Substitutions in a minibinder against a Treponema barstar domain protein

The target is a barstar (barnase inhibitor) domain-containing protein from Treponema.

Target sequence: MINWFLETFPLPQQYQAASNYDRKKPDVTTFSPIDDDAGDWAEGNKPAKMIINGSVFNVSTWQDVFIKFITFMKEDSRYDFQFILDNQTDLFNREGVILHWGLLKTIIDRNIDLTTRYKSFDGLFPDKISNLKGDMLFIHTNISAATCMNRIASIMTKFDVPREFVIITLK

Starting minibinder: SVVETKIKTAKAKFDKLLAKWSKIRNTGSPAAVQAVTNALLKQNAILRDLWRQRYEERRRSGLLQ

Backbone model:
């Protein structure tokens, strides 16, 4: 009886889970968000540098990476930033990734706490964004590495942004 | 540029006011909350004018190059 139990339910082997986590480090440390495995390579790691359109930036968080890329799309005359603002469900599978409300007072009147989920990053005068009054732009925080790669890749694919325009190097 | 520096400074002030609003929005007196709200709206208007100036500088630079 007791020997049957031990043979059926052997003493646990030593924990293997901790050693398995070391295998998550990617062999690839430089890549573009549009590379098929970019999300897998980025996950569990921190960024160090990115290249955008030939310019080199030091970055320390995936939020920094996303803000730098969104700023490039906002500033470059080749790309329609209004399309990104108007089509966030199609691009990101959610609304409210980038907030561009024209009425800061409405946010305050509805008691919406932006500081827990959003970071201000810039504003536009509306030559490139029709009918906006020019309010602060906010971007959703708590972006995972894989989500960052997927969102940038979605925009790059939609606008035919060349692979070499956006390169990320991991720490 | 001078306008980019002004934007950075004005944005830092906006962010501080927003953080203050967030801290007091549920616990502050109505007068304190209203004062921070008014300051935020005023600060956004200052930024709006700076963003307009930045746009106009960039347009003029593009015309001169």
């Amino acid at each position: 009886m007791i020997n049957w139990f031990l043979e059926t339910f052997p003493l646990p082997q030593q924990y293997q889970a901790a050693s398995n986590y070391d295998r998550k480090k990617p062999d690839v440390t430089t890549f573009s968000p549009i590379d098929d495995d970019a999300g897998d390579w980025a996950e569990g790691n921190k960024p160090a540098k990115m290249i955008i359109n030939g310019s080199v930036f030091n970055v320390s968080t995936w939020q920094d990476v996303f803000i730098k890329f969104i700023t490039f799309m906002k500033e470059d005359s080749r790309y329609d930033f209004q399309f990104i603002l108007d089509n966030q469900t199609d691009l990101f599978n959610r609304e409210g990734v980038i907030l561009h409300w024209g009425l800061l007072k409405t946010i305050i009147d509805r008691n919406i706490d932006l500081t827990t989920r959003y970071k201000s990053f810039d504003g536009l005068f509306p030559d490139k964004i029709s009918n906006l009054k020019g309010d602060m732009l906010f971007i959703h925080t708590n972006i995972s590495a894989a989500t960052c790669m997927n969102r940038i890749a979605s925009i790059m694919t939609k606008f035919d942004v060349p692979r070499e325009f956006v390169i990320i190097t991991l720490k | 540029s001078v306008v980019e520096t002004k934007i950075k400074t004005a944005k830092a002030k906006f962010d501080k006011l927003l953080a203050k609003w967030s801290k007091i929005r549920n616990t502050g007196s109505p007068a304190a909350v209203q004062a921070v709200t008014n300051a935020l709206l005023k600060q956004n208007a200052i930024l709006r004018d700076l963003w307009r100036q930045r746009y106009e500088e960039r347009r003029r630079s593009g015309l001169l190059q």

All structures and effects on binding described here come from computer prediction, not from laboratory measurement.

Weaker or stronger in the prediction: the binder with T37S+Y55H? Stronger. Both positions lie in the binder's second helix. T37 rests against the target's I108, whereas the smaller serine only grazes it, and binder L41 now reaches I108. H55 keeps tyrosine's contact with the target's F125 and D127 but lacks its hydrogen bond to D127 here. Elsewhere, binder W51 gains a hydrogen bond to target D122, and binder K11 loses one to the backbone of target S120. The smaller side chains may let the helix settle better, though neither can be credited alone. This variant becomes the reference, the design against which the next step is judged.

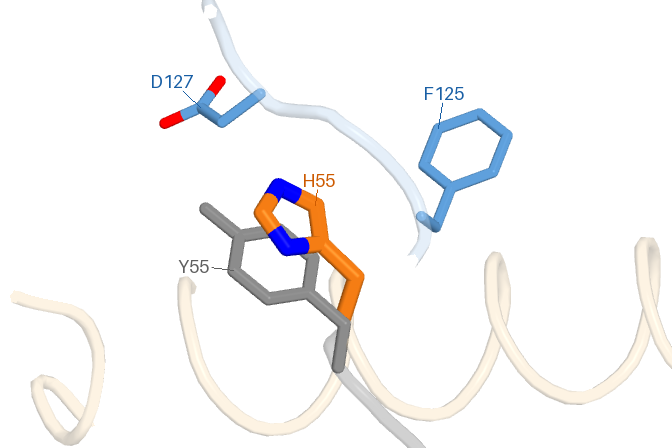
Y55H beside the target's F125 and D127, with the old side chain in gray, the new one in orange and target residues in blue. Throughout, dashed lines are the polar contacts of just the one model drawn; the discussion ignores those that don't recur across predictions.

Please excuse the basic question, but what does R52K+R58D do to predicted affinity for the target? Raises it. In the second helix, K52 lies against the target's F125 just as arginine did. R58 forms a salt bridge with target E75 but also sits near the like charge of K74, while D58 makes no lasting contact. Binder N44 gains a hydrogen bond to the backbone of target G134. Relief of repulsion may outweigh the lost salt bridge, but the substitutions are not tested separately. Both carry forward into the new reference.

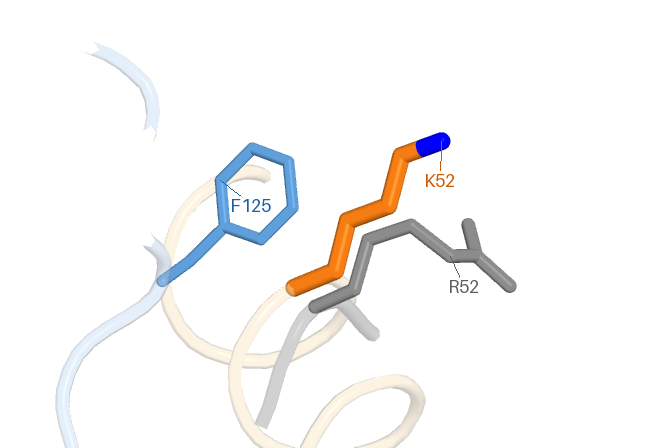
R52K beside the target's F125.

Is the W21L+S22Y variant predicted to be a stronger or weaker binder than the reference? Much weaker. The model cannot place it reliably on the target, so its new contacts are unknown. In the reference's first helix, W21 spreads across the target's I108, N111, I112 and D113, and S22 hydrogen bonds to D113 and T115. Leucine offers less surface, and tyrosine may be too long for serine's close-range bonds. The reference stays.

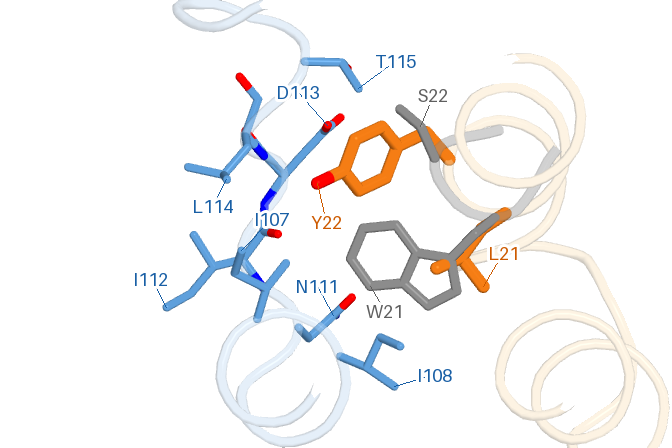
W21L+S22Y overlaid on the reference pose, near target residues including I108, N111, D113 and T115.

Weaker or stronger, as modelled: the binder with N44I+K52F? Far weaker, with no dependable placement. N44, in the second helix, hydrogen bonds to the target's D135 and to the backbone of G134 and M136. Isoleucine's side chain cannot make such bonds and might leave those polar groups without partners. Phenylalanine at 52 could in principle stack with target F125, but nothing shows that it does. Neither substitution is kept.

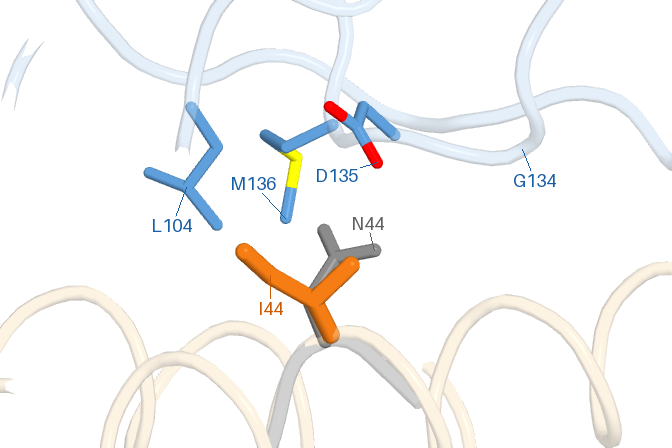
N44I overlaid on the reference pose, with the target's L104, G134, D135 and M136.

What does F14D+W51Y do to expected affinity? Reduces it sharply, leaving the binding position uncertain. F14, in the first helix, nestles against the target's hydrophobic L104, M136 and F138, where a charged aspartate would be costly to bury. W51, in the second helix, covers target D122 to L124 and G134 to M136 and hydrogen bonds to D122. Tyrosine is smaller and holds its donor group elsewhere. Either change could explain the loss, and both are dropped.

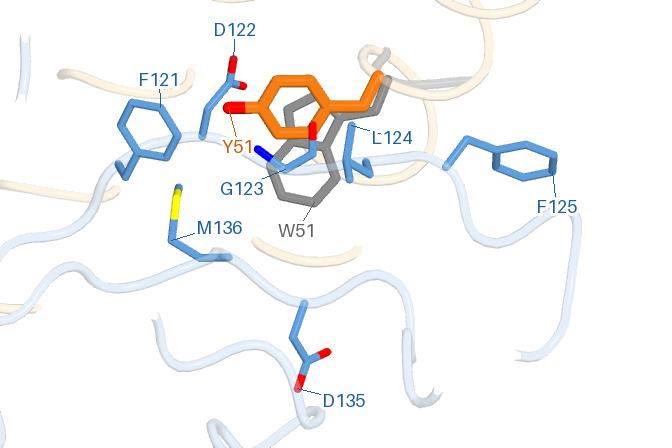
W51Y overlaid on the reference pose, near target residues including D122, G123, L124 and M136.

Is the K11V+R54N variant a stronger or weaker binder than the reference in the model? Much weaker, and no trustworthy complex emerges. K11, in the first helix, lies along the target's strand at S120 and F121 and hydrogen bonds to S120. R54, in the second, forms a salt bridge with target D122 and a hydrogen bond to the backbone of G123. Both replacements are short and uncharged, so they probably cannot reproduce these links. The reference is unchanged.

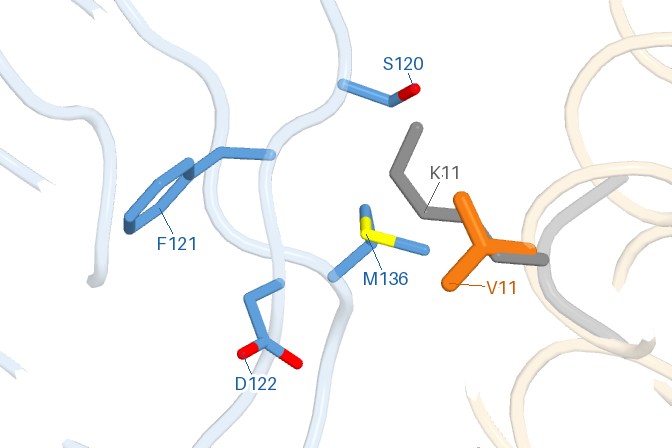
K11V overlaid on the reference pose, with the target's S120, F121, D122 and M136.

Weaker or stronger by prediction: the binder with S22H+S37W? Far weaker, without a convincing docked position. Histidine can form hydrogen bonds, but its ring may not fit where binder S22 meets the target's D113 and T115. Binder S37 only brushes target I108, yet a light contact need not mean there is room for tryptophan. Crowding at either site is plausible, and the pair is set aside.

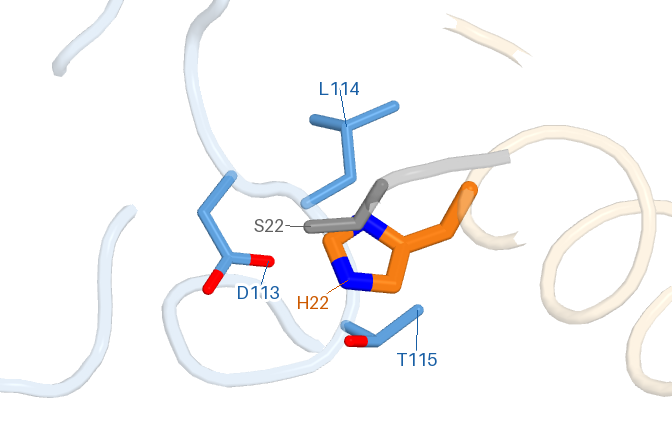
S22H beside the target's D113, L114 and T115.

What happens to computed affinity with F14L+L63A? It falls steeply, and the model finds no reliable fit. Leucine keeps binder position 14 hydrophobic but lacks the broad ring that meets the target's L104, M136 and F138. L63, in the binder's tail, makes only a glancing contact with target S77. That makes F14L the likelier cause, although this step does not isolate it. Neither carries forward.

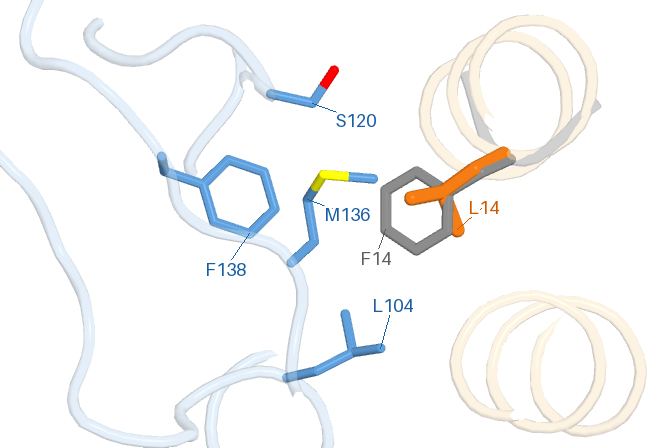
F14L overlaid on the reference pose, with the target's L104, S120, M136 and F138.

Is the K11E+N44Q variant expected to bind more strongly or more weakly than the reference? Much more weakly, with its placement unresolved. Glutamate reverses the charge at binder position 11, beside the target's S120 and F121, and cannot donate a hydrogen bond as lysine does. Glutamine preserves the amide of binder N44 but extends it by a carbon, which may put it out of register with target G134, D135 and M136. The reference holds.

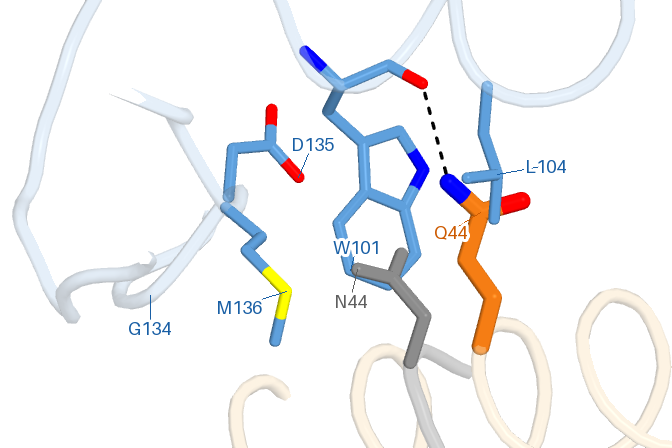
N44Q among the target's W101, L104, G134, D135 and M136.

Weaker or stronger, as computed: the binder with S22A+R25T? Far weaker, and the model cannot settle on a pose. At the end of the binder's first helix, R25 hydrogen bonds to the side chain and backbone of target N111 and forms a salt bridge with D113. Threonine has neither its reach nor its charge. Alanine removes the hydroxyl that links S22 to target D113 and T115. The pair probably strips this loop region of polar partners, and it is discarded.

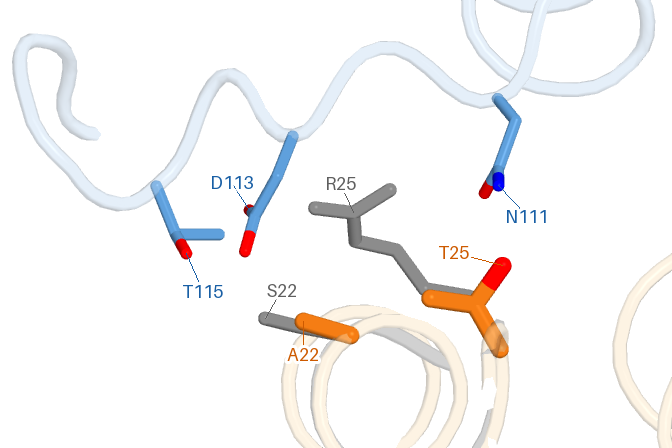
S22A+R25T overlaid on the reference pose, with the target's N111, D113 and T115.

What does N44A+W51R do to predicted affinity? Reduces it greatly, with no credible complex. Alanine removes the amide through which binder N44 holds the target's G134 to M136 loop. Arginine at 51 might seem suited to the nearby target D122 and D135, but a flexible charged chain is probably a poor stand-in for tryptophan's broad, rigid face. Their separate effects are unknown, and neither is retained.

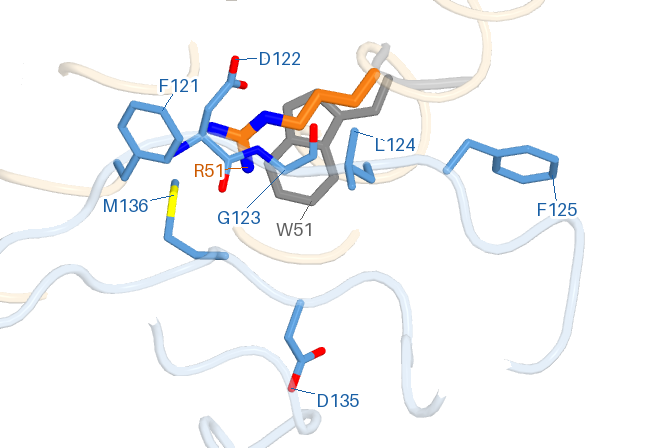
W51R overlaid on the reference pose, near target residues including D122, L124, D135 and M136.

Is the F14A+W21F variant modelled as a stronger or weaker binder than the reference? Much weaker, with its position on the target in doubt. Both aromatic side chains in the binder's first helix shrink. Alanine would leave a gap beside the target's L104, M136 and F138, and phenylalanine may cover less of I108 and the N111 to D113 loop than tryptophan does. W21F alone might be tolerated, but this step cannot tell us. The reference remains.

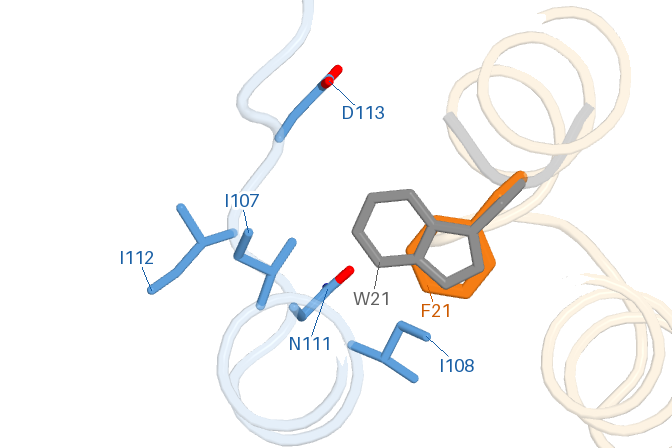
W21F overlaid on the reference pose, with the target's I107, I108, N111, I112 and D113.

Weaker or stronger in the model: the binder with L40Y+R54K? Far weaker, lacking a reliable pose. L40, in the second helix, sits against the target's helical L104 and I108, where tyrosine's larger ring and hydroxyl may fit badly. Lysine keeps the charge of binder R54 but not the forked guanidinium group that engages both target D122 and the G123 backbone. Both substitutions are left behind.

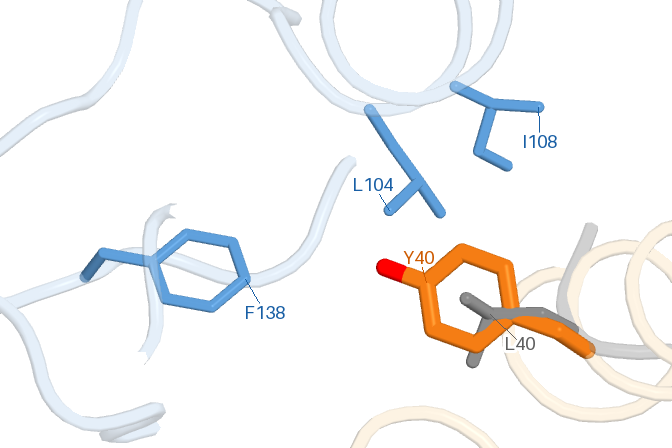
L40Y overlaid on the reference pose, with the target's L104, I108 and F138.

And what does N26Q+R54K do to expected affinity? Cuts it sharply, leaving the docking uncertain. N26, in the loop between the binder's helices, hydrogen bonds to target N111, and the longer glutamine may overshoot. R54K has now accompanied a large loss with different partners, which suggests that positive charge alone is not enough at 54, though it is never tested by itself. The reference is kept.

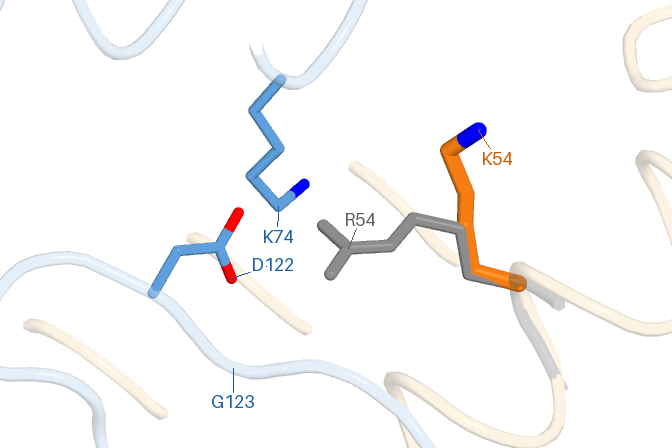
R54K overlaid on the reference pose, with the target's K74, D122 and G123.

Is the L41A+H55Y variant a stronger or weaker predicted binder than the reference? Much weaker, with no secure placement. Binder L41 leans on the target's L104, K105 and I108, a surface alanine would largely give up. In the current reference, H55 touches target F125 and D127 and does hydrogen bond to D127. Tyrosine made the same contacts in the starting design, so suspicion falls mainly on L41A, without proof. Neither is adopted.

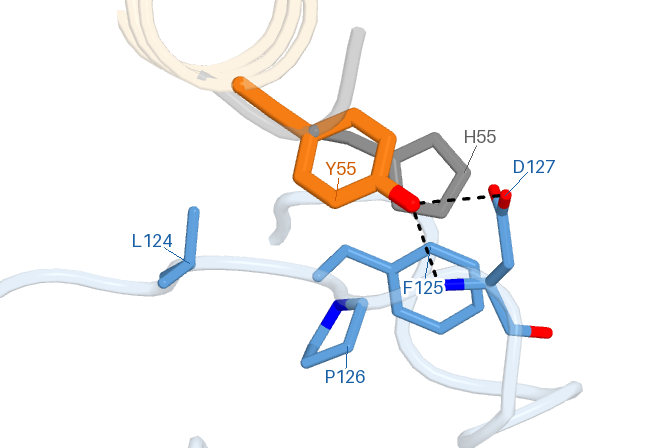
H55Y beside the target's L124, F125, P126 and D127.

Weaker or stronger, by computation: the binder with K11F+H55F? Far weaker, and the model cannot dock it with confidence. Phenylalanines at these binder positions could conceivably meet the target's F121 and F125, but they cannot supply the side-chain hydrogen bonds from K11 to target S120 and from H55 to target D127. Aromatic neighbours apparently do not make up for what is lost, and the reference stands.

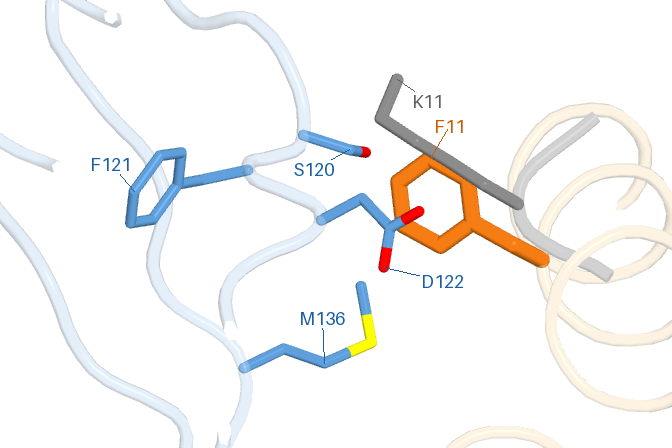
K11F beside the target's S120, F121, D122 and M136.

The best design overall carries T37S+Y55H+R52K+R58D. It is predicted to bind far better than the starting design, with a confidently modelled interface.

Final sequence: SVVETKIKTAKAKFDKLLAKWSKIRNTGSPAAVQAVSNALLKQNAILRDLWKQRHEEDRRSGLLQ

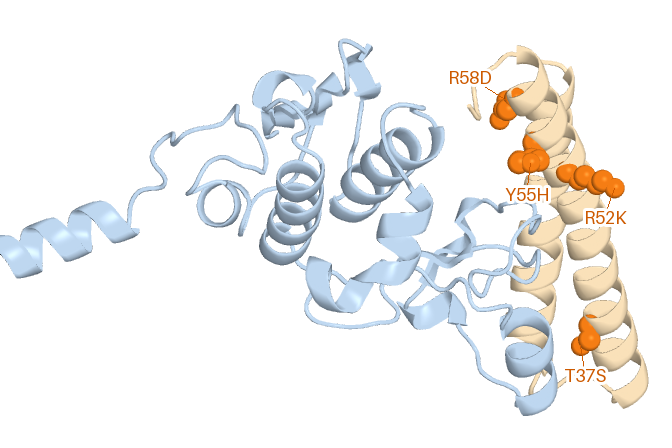
The whole final complex, with the target in pale blue, the binder in pale orange and side chains that differ from the start as orange spheres.

What does this target want from a binder? Because every step pairs substitutions, the preference at any one position is an inference. The predictions favor large aromatic side chains at the heart of the interface: F14 against the target's L104, M136 and F138, W21 across I108 and the adjoining loop, and W51 between the D122 and D135 regions. Binder leucines complete the hydrophobic surface, L18 against target T115 and F138, and L40 and L41 against the helix bearing L104 and I108.

Around these, the predictions favor polar side chains of particular length. Binder K11 and D15 bond to target S120, while S22, R25 and N26 serve target N111, D113 and T115. Binder N44 and R48 hold the target loop around G134 and D135, R54 engages D122 and G123, and H55 meets D127. The room for change appears at the margins, with serine at binder position 37, lysine at 52, histidine at 55 and aspartate at 58, which removes a positive charge near target K74. The predictions argue against shrinking or charging the large aromatics, adding bulk at 22, 37 or 40, replacing hydrogen-bonding side chains with hydrophobic ones, and assuming that a close relative, such as glutamine for N44 or lysine for R54, will do the same job.